Designing a minibinder against a DUF5640 domain-containing protein

The binder covers a patch of strands and adjoining loops on its target, a DUF5640 domain-containing protein from a Clostridiaceae bacterium. The surface is rich in lysines, aspartates and glutamates, with a phenylalanine among them. All structures and outcomes here come from comparing computer predictions, and none is measured.

Target sequence: MKKHFKILLPLLLIVALVSCQQEKKPYVGTWADDNMTIILKDDNTFEIKDKDGAIKGTYKVNDDELSLVVEEVFEENPVNENIKVGDEIKVKFKVENDVFSVTYDGKVYDFPKK

Starting binder, 86 residues: PSLEDIIAGLEPFENNPDYGKNVRKAIRSIRELIEALESGAPEEEIGKDLREVKFHIENLREWGQDPDLNLVLDDLEAIVEELEAQ

Computed backbone of the complex, before any changes:
Amino acid sequence: MKKHFKILLPLLLIVALVSCQQEKKPYVGTWADDNMTIILKDDNTFEIKDKDGAIKGTYKVNDDELSLVVEEVFEENPVNENIKVGDEIKVKFKVENDVFSVTYDGKVYDFPKK
Amino acid sequence: PSLEDIIAGLEPFENNPDYGKNVRKAIRSIRELIEALESGAPEEEIGKDLREVKFHIENLREWGQDPDLNLVLDDLEAIVEELEAQ
Repeated sequence: MKKHFKILLPLLLIVALVSCQQEKKPYVGTWADDNMTIILKDDNTFEIKDKDGAIKGTYKVNDDELSLVVEEVFEENPVNENIKVGDEIKVKFKVENDVFSVTYDGKVYDFPKK
Repeated sequence: PSLEDIIAGLEPFENNPDYGKNVRKAIRSIRELIEALESGAPEEEIGKDLREVKFHIENLREWGQDPDLNLVLDDLEAIVEELEAQ
């Protein structure tokens, strides 16, 4: 019948190993404190929102640096009213123990995983 | 219900001291969507207005947490989903 059966089994194992070795993106997820929610998706899109507004766009991670490019602003900008569509925001961040921490204006803010 | 019916259903909540500002913003976003639909605005503009209304639905569920308001939001969400399917 299929003389390639022996080949398919090793290929399945290789695929499984590649999947296990692919680095997890620990920053992907929904992170929130009492006031603000940060959503980082696996497709490199983000949303940051609070009670009064949101920004959306694309992001990149380079070591401990998160770079956000703003593509949409809904109502009031939750980060800084002077940040416009097309602007880039760069912040230092880390993820430890299911907490996303970002340094903004010299202060550390913690956002537990939702 | 129509989008105008939704606006009428939201009005009892528009002066709530905790989330009333956000209800008023939601009403404004719905009026902008109505205007875009009635004027035959481009698909891109209608899509942006739909995304703005969706933001307000999600926001009001999260910060309002009011069962009576949520009934109106359920109706609004159903209309938005129908419009997105077109």

The binder meets the target mainly through its second and third helices. Each round edits the current lead, which at first is the starting binder.

Round 1. Does K25N/F55V improve binding to the target?

Prediction: No, it is a large regression. In the current lead, K25 on helix 2 rests against target E75 and forms a salt bridge with target E76, while F55 on helix 3 covers target G53, A54 and F74. The variant cannot be placed reliably on the target. Losing the charge or shrinking the hydrophobic side chain could each be responsible.

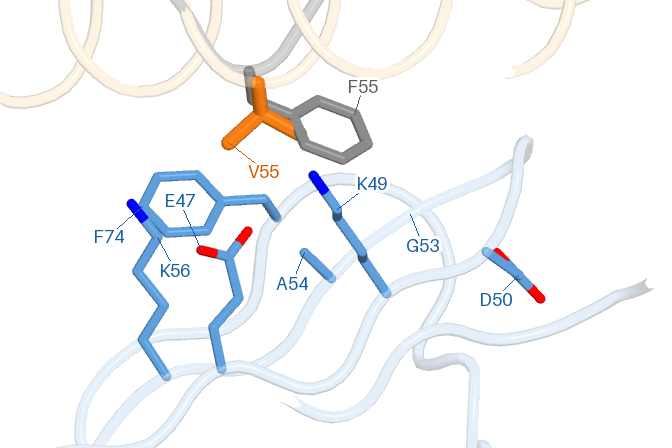
F55V near target G53, A54 and F74, with the old side chain gray, the new one orange and target residues blue. Only one of the repeated predictions is pictured each time, with dashes for its possible hydrogen bonds; the description keeps to bonds found in a majority of the models.

Round 2. How does R51K/W63E alter the way the binder recognises the target?

Prediction: Recognition worsens sharply. On helix 3, binder R51 lies against target E72 and F74 and pairs with the charge of E72, while binder W63 contacts target N35 and K51. No convincing complex emerges after the edits. Both remove a broad, flat group suited to packing, though their effects cannot be separated.

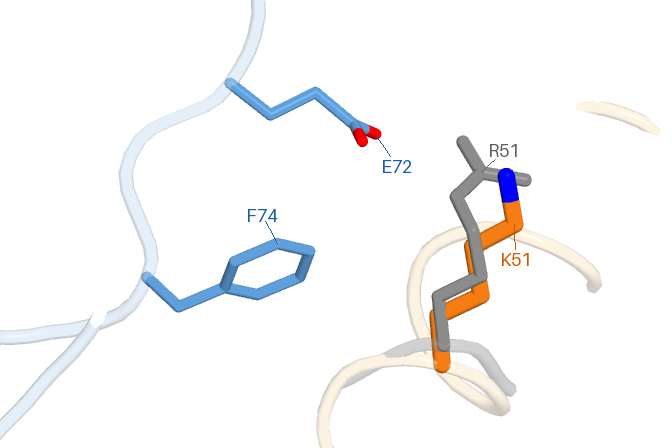
R51K beside target E72 and F74.

Round 3. Where does S29L land relative to the current lead?

Prediction: Far below it. Binder S29, on helix 2, has no lasting contact with the target, yet with leucine there the binder's placement becomes uncertain. The contacts do not explain this loss.

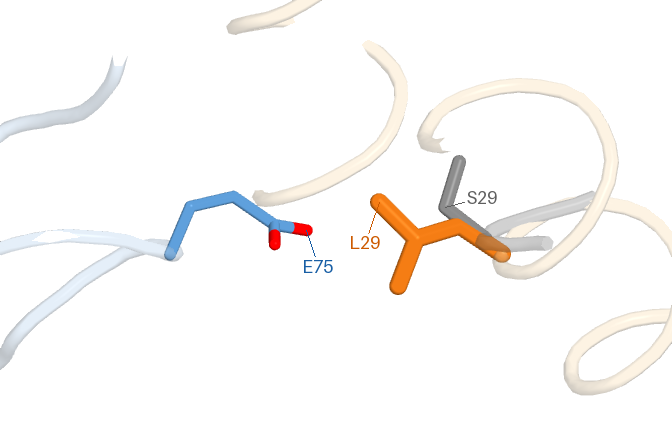
S29L near target E75, with the variant laid onto the earlier design's pose.

Round 4. What does E52Q do to binding?

Prediction: It leaves binding about the same. Binder E52, on helix 3, touches target F74 and sits near the like charge of target E75. Glutamine keeps the packing and removes the charge, so that repulsion seems to cost little. The edit is not kept.

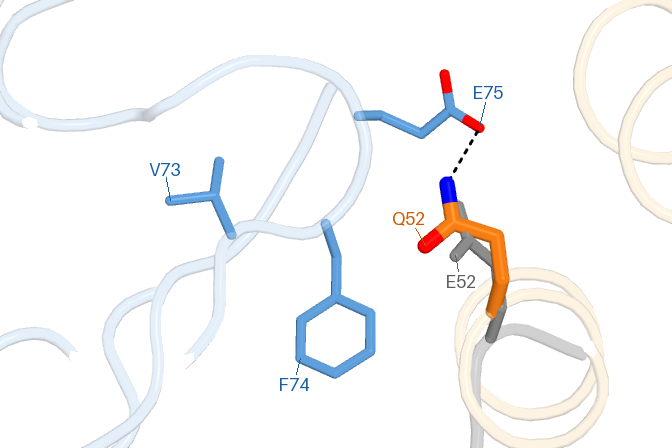
E52Q beside target V73, F74 and E75.

Round 5. Does D18A/K21N/E62R hurt binding?

Prediction: Yes, severely. Binder D18, in a loop, makes a backbone hydrogen bond with target K51. Binder K21, on helix 2, forms salt bridges with target D52 and E76, and binder E62, on helix 3, only grazes target T37 and K49. The variant has no dependable docking position. Removing the lysine from its acidic partners is a plausible cause, but it is not isolated here.

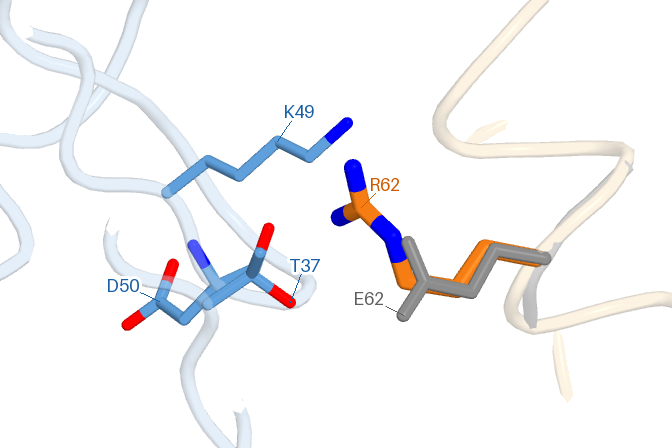
E62R near target T37, K49 and D50, with the variant laid onto the earlier design's pose.

Round 6. What is the expected binding outcome of F55M?

Prediction: Likely impaired relative to the current lead. The ring of binder F55 lies over target G53, A54 and F74, and with methionine the complex is no longer well defined. A flexible, unbranched chain may fit this patch less well, which suggests that hydrophobicity alone is not enough.

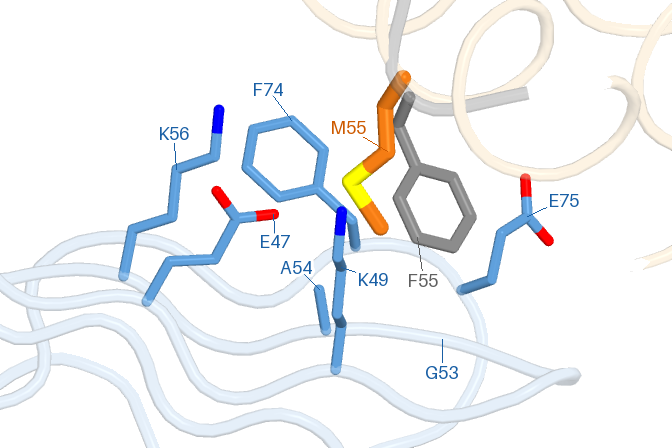
F55M near target G53, A54 and F74.

Round 7. Does N22R/R51Q represent an improvement in binding?

Prediction: No, it is a steep step back. Binder N22, on helix 2, only brushes target K51 and D52, while binder R51 has its salt bridge with target E72. The variant finds no clear seat on the target. Glutamine cannot supply that charge pair, and a long arginine at position 22 may crowd the target loop. Either could account for the loss.

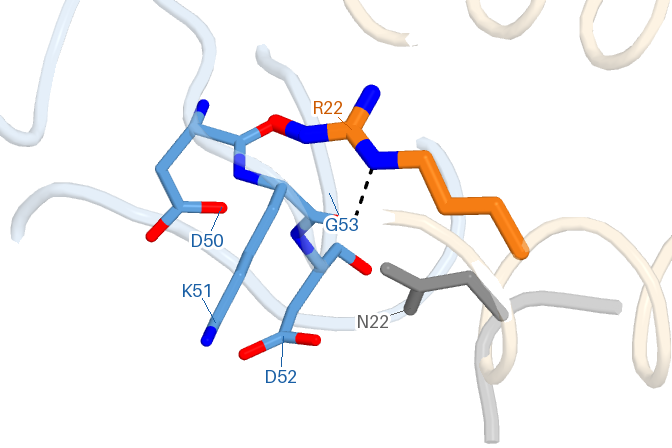
N22R beside target D50, K51, D52 and G53.

Round 8. How does R28E change recognition of the target?

Prediction: Recognition improves, and this variant becomes the current lead. Binder R28, on helix 2, forms a salt bridge with target E75, whereas the new glutamate makes no persistent contact. The bridge from binder K25 to target E76 also disappears. These losses do not explain the gain, but they suggest that some salt bridges in this interface are dispensable.

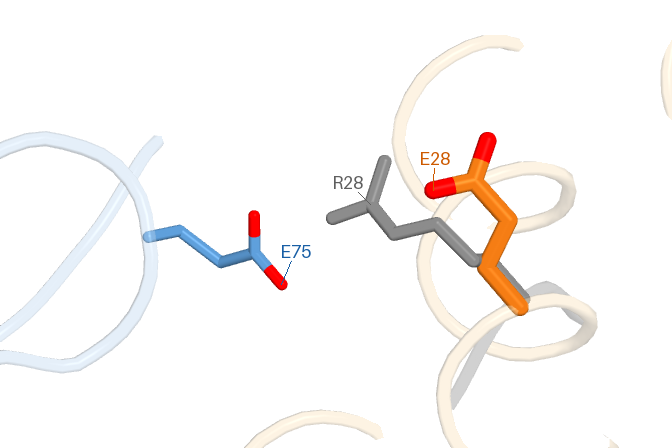
R28E near target E75.

Round 9. Where does K21Q stand against the current lead?

Prediction: Below it. Binder K21 pairs with target D52 and E76, while glutamine holds no steady contact there. The positive charge probably matters because it ties acidic residues from separate target loops to the binder.

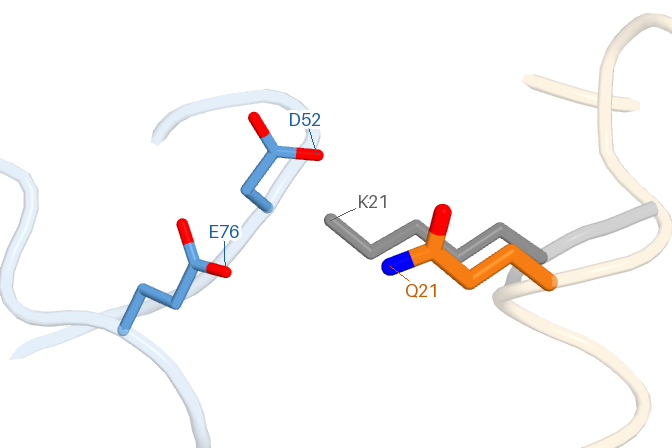
K21Q near target D52 and E76.

Round 10. What effect does N59H have on binding?

Prediction: It greatly impairs binding. Binder N59, on helix 3, hydrogen-bonds to the backbone of target K51. With histidine, no trustworthy arrangement of the two proteins appears. Backbone hydrogen bonds need close geometric agreement, and the larger ring may be hard to accommodate in the helix as it stands.

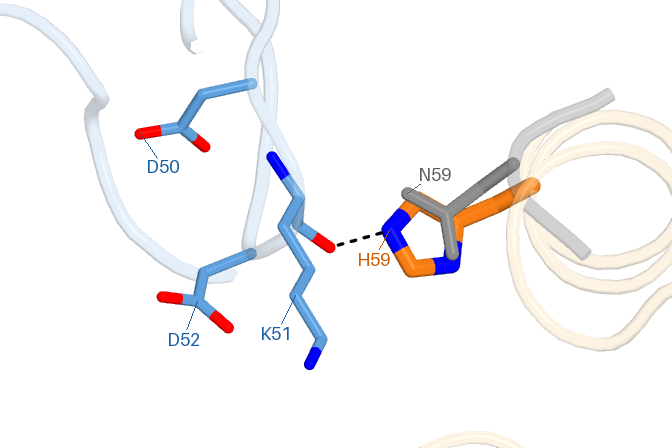
N59H beside target D50, K51 and D52.

Round 11. Does N59H/E62W hurt binding?

Prediction: Yes, by a wide margin. The edits replace both the asparagine that bonds to the backbone of target K51 and binder E62, which in the current lead forms a salt bridge with target K49. The binder's position is again unresolved, so adding tryptophan is not enough to rescue the histidine variant.

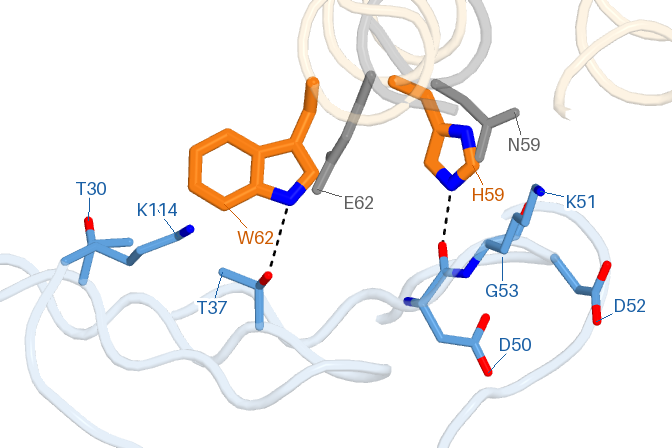
N59H/E62W near target T37, D50, K51, D52 and G53.

Round 12. What binding outcome is expected for N22E/E52P/H56F?

Prediction: Likely weaker than the current lead. There, binder N22 hydrogen-bonds to the backbone of target K51, and binder E52 sits near target E75. Binder H56, on helix 3, both touches and hydrogen-bonds to that same target glutamate. The variant does not dock convincingly. Proline tends to disrupt helices, phenylalanine cannot make histidine's hydrogen bond, and glutamate lacks asparagine's donor group, so any of the edits may contribute.

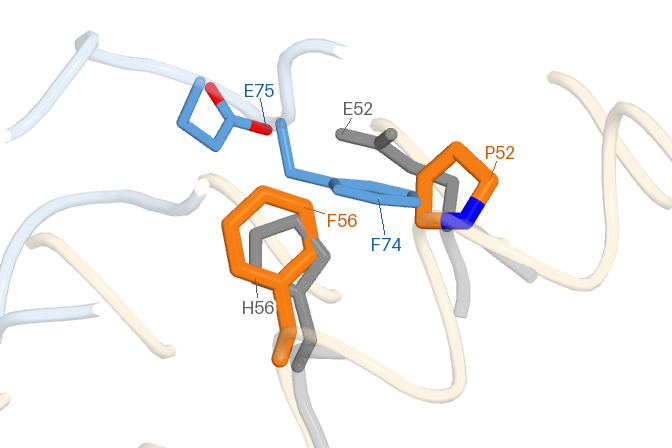
E52P/H56F near target F74 and E75, with the variant laid onto the earlier design's pose.

Round 13. Does N59H/E62W/G64A improve binding to the target?

Prediction: Yes, it is an improvement, and all three edits join R28E in the current lead. Binder H59 now hydrogen-bonds to the backbone of target D50 and leans on target K51. Binder W62 trades the salt bridge with target K49 for packing against K49 and D50. Elsewhere, binder E58 gains a salt bridge with target K56, binder R51 stops packing against target E72 and F74, and binder F55 loses a contact with target E75.

Only G64A separates this variant from that of round 11, so it makes the difference in this setting, although neither glycine nor alanine there has a steady target contact. Alanine favors helices far more than glycine does, and it may stabilise helix 3 so that the larger side chains can settle. Its effect alone is untested.

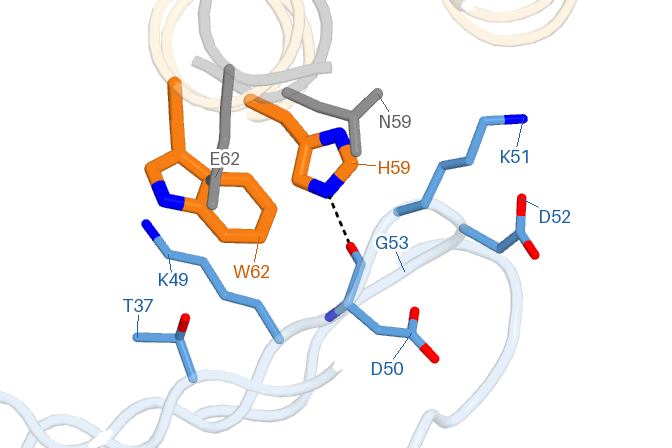
N59H/E62W near target K49, D50, K51 and G53.

Round 14. How does K21R alter recognition of the target?

Prediction: Recognition becomes much worse. Arginine at binder position 21 forms salt bridges with target D52 and E76, just as lysine does, so the contacts do not account for the drop. The size or shape of the charged group may matter as well as its sign.

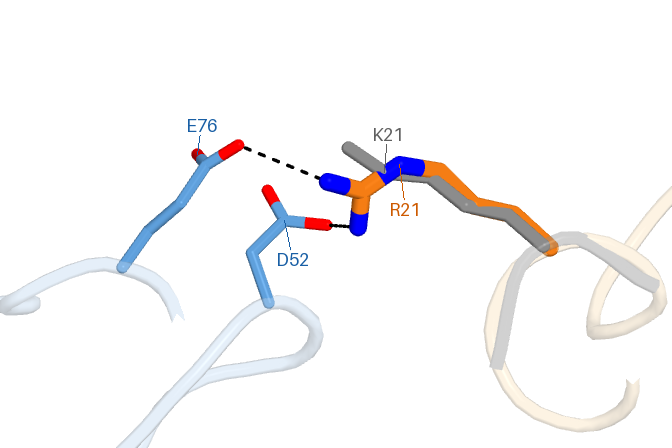
K21R near target D52 and E76.

Round 15. Where does W63E land relative to the current lead?

Prediction: Far below it. Binder W63 rests against target K51, whereas glutamate hardly reaches it. Although the new charge is opposite to the lysine's, this site appears to prefer an aromatic face that can lie along the lysine's carbon chain. That also fits the loss in round 2.

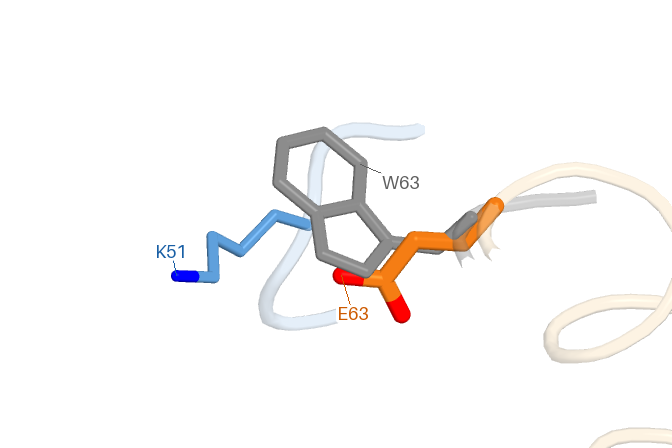
W63E beside target K51.

Round 16. What does D18E/K25L do to binding?

Prediction: It impairs binding. The backbone hydrogen bond between binder D18 and target K51 is lost with glutamate, while leucine at binder position 25 touches target E75 as lysine does. The visible loss points toward D18E, but K25L also removes a positive charge near an acidic loop, and neither edit is tested alone.

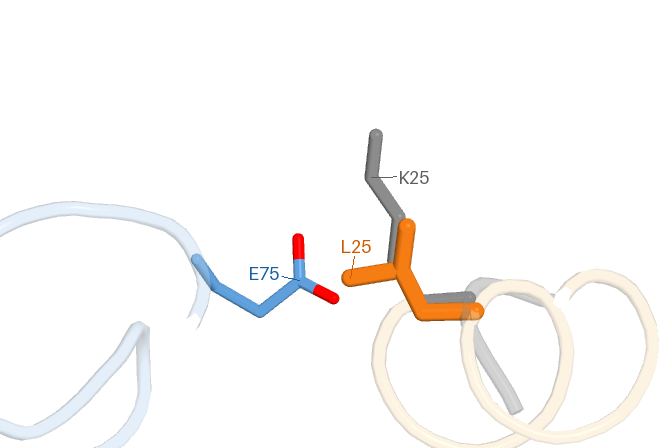
K25L beside target E75.

Round 17. Does F55L/W63Y hurt binding?

Prediction: No, it helps greatly, and both edits are kept. Binder L55 sits against target E72 and F74, where phenylalanine covers target G53, A54 and F74. Binder Y63 preserves the aromatic contact with target K51. Binder H56 now also reaches target F74, and binder H59 adds a hydrogen bond to the backbone of target K51, although binder R51 comes near the like charge of target K56. The somewhat smaller side chains may let helix 3 fit more closely, but neither edit can take the credit alone.

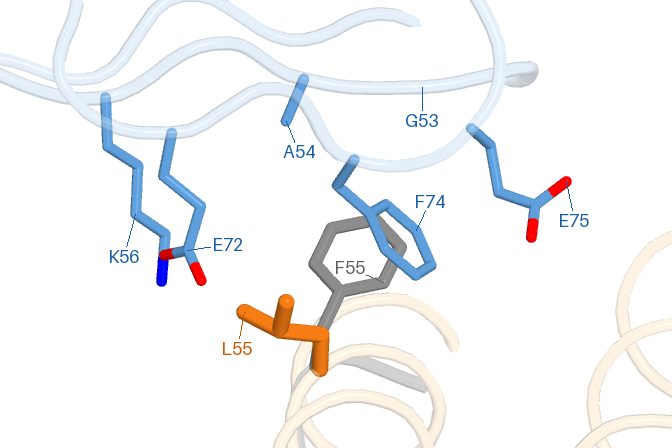
F55L near target G53, A54, E72 and F74.

The best design overall is the one from round 17. It carries R28E/F55L/N59H/E62W/W63Y/G64A and is predicted to bind far better than the starting binder, with a confidently modelled interface.

Final sequence: PSLEDIIAGLEPFENNPDYGKNVRKAIESIRELIEALESGAPEEEIGKDLREVKLHIEHLRWYAQDPDLNLVLDDLEAIVEELEAQ

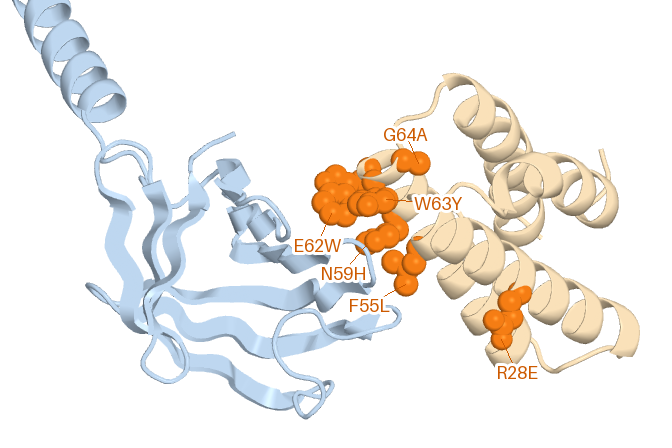
The whole final complex, with the target pale blue, the binder pale orange and the side chains that differ from the start as orange spheres.

The predictions favor a binder whose third helix carries most of the packing. Around target F74, they favor leucine at binder position 55, tested only together with tyrosine at 63, and a histidine at 56 that also hydrogen-bonds to target E75. Along target K49, D50 and K51, they favor an aromatic residue at binder position 63, with histidine at 59 bonding to the backbone and tryptophan at 62 packing alongside. Those last two succeed here only with alanine at 64.

Among polar contacts, the clearest preference is for lysine at binder position 21, between target D52 and E76. The best design also retains binder D18 and N22 for hydrogen bonds to target K51, and binder R51 and E58 for salt bridges with target E72 and K56, respectively, though none of these is tested alone. Binder position 28 does better with glutamate than arginine, and position 52 accepts glutamate or glutamine.

In the binder, the predictions argue against glutamine or arginine at 21, leucine at 29, methionine at 55, glutamate at 63, and histidine at 59 while glycine remains at 64. Valine at 55, proline at 52 and replacements for R51 appear only in losing combinations, so the case against each is less certain.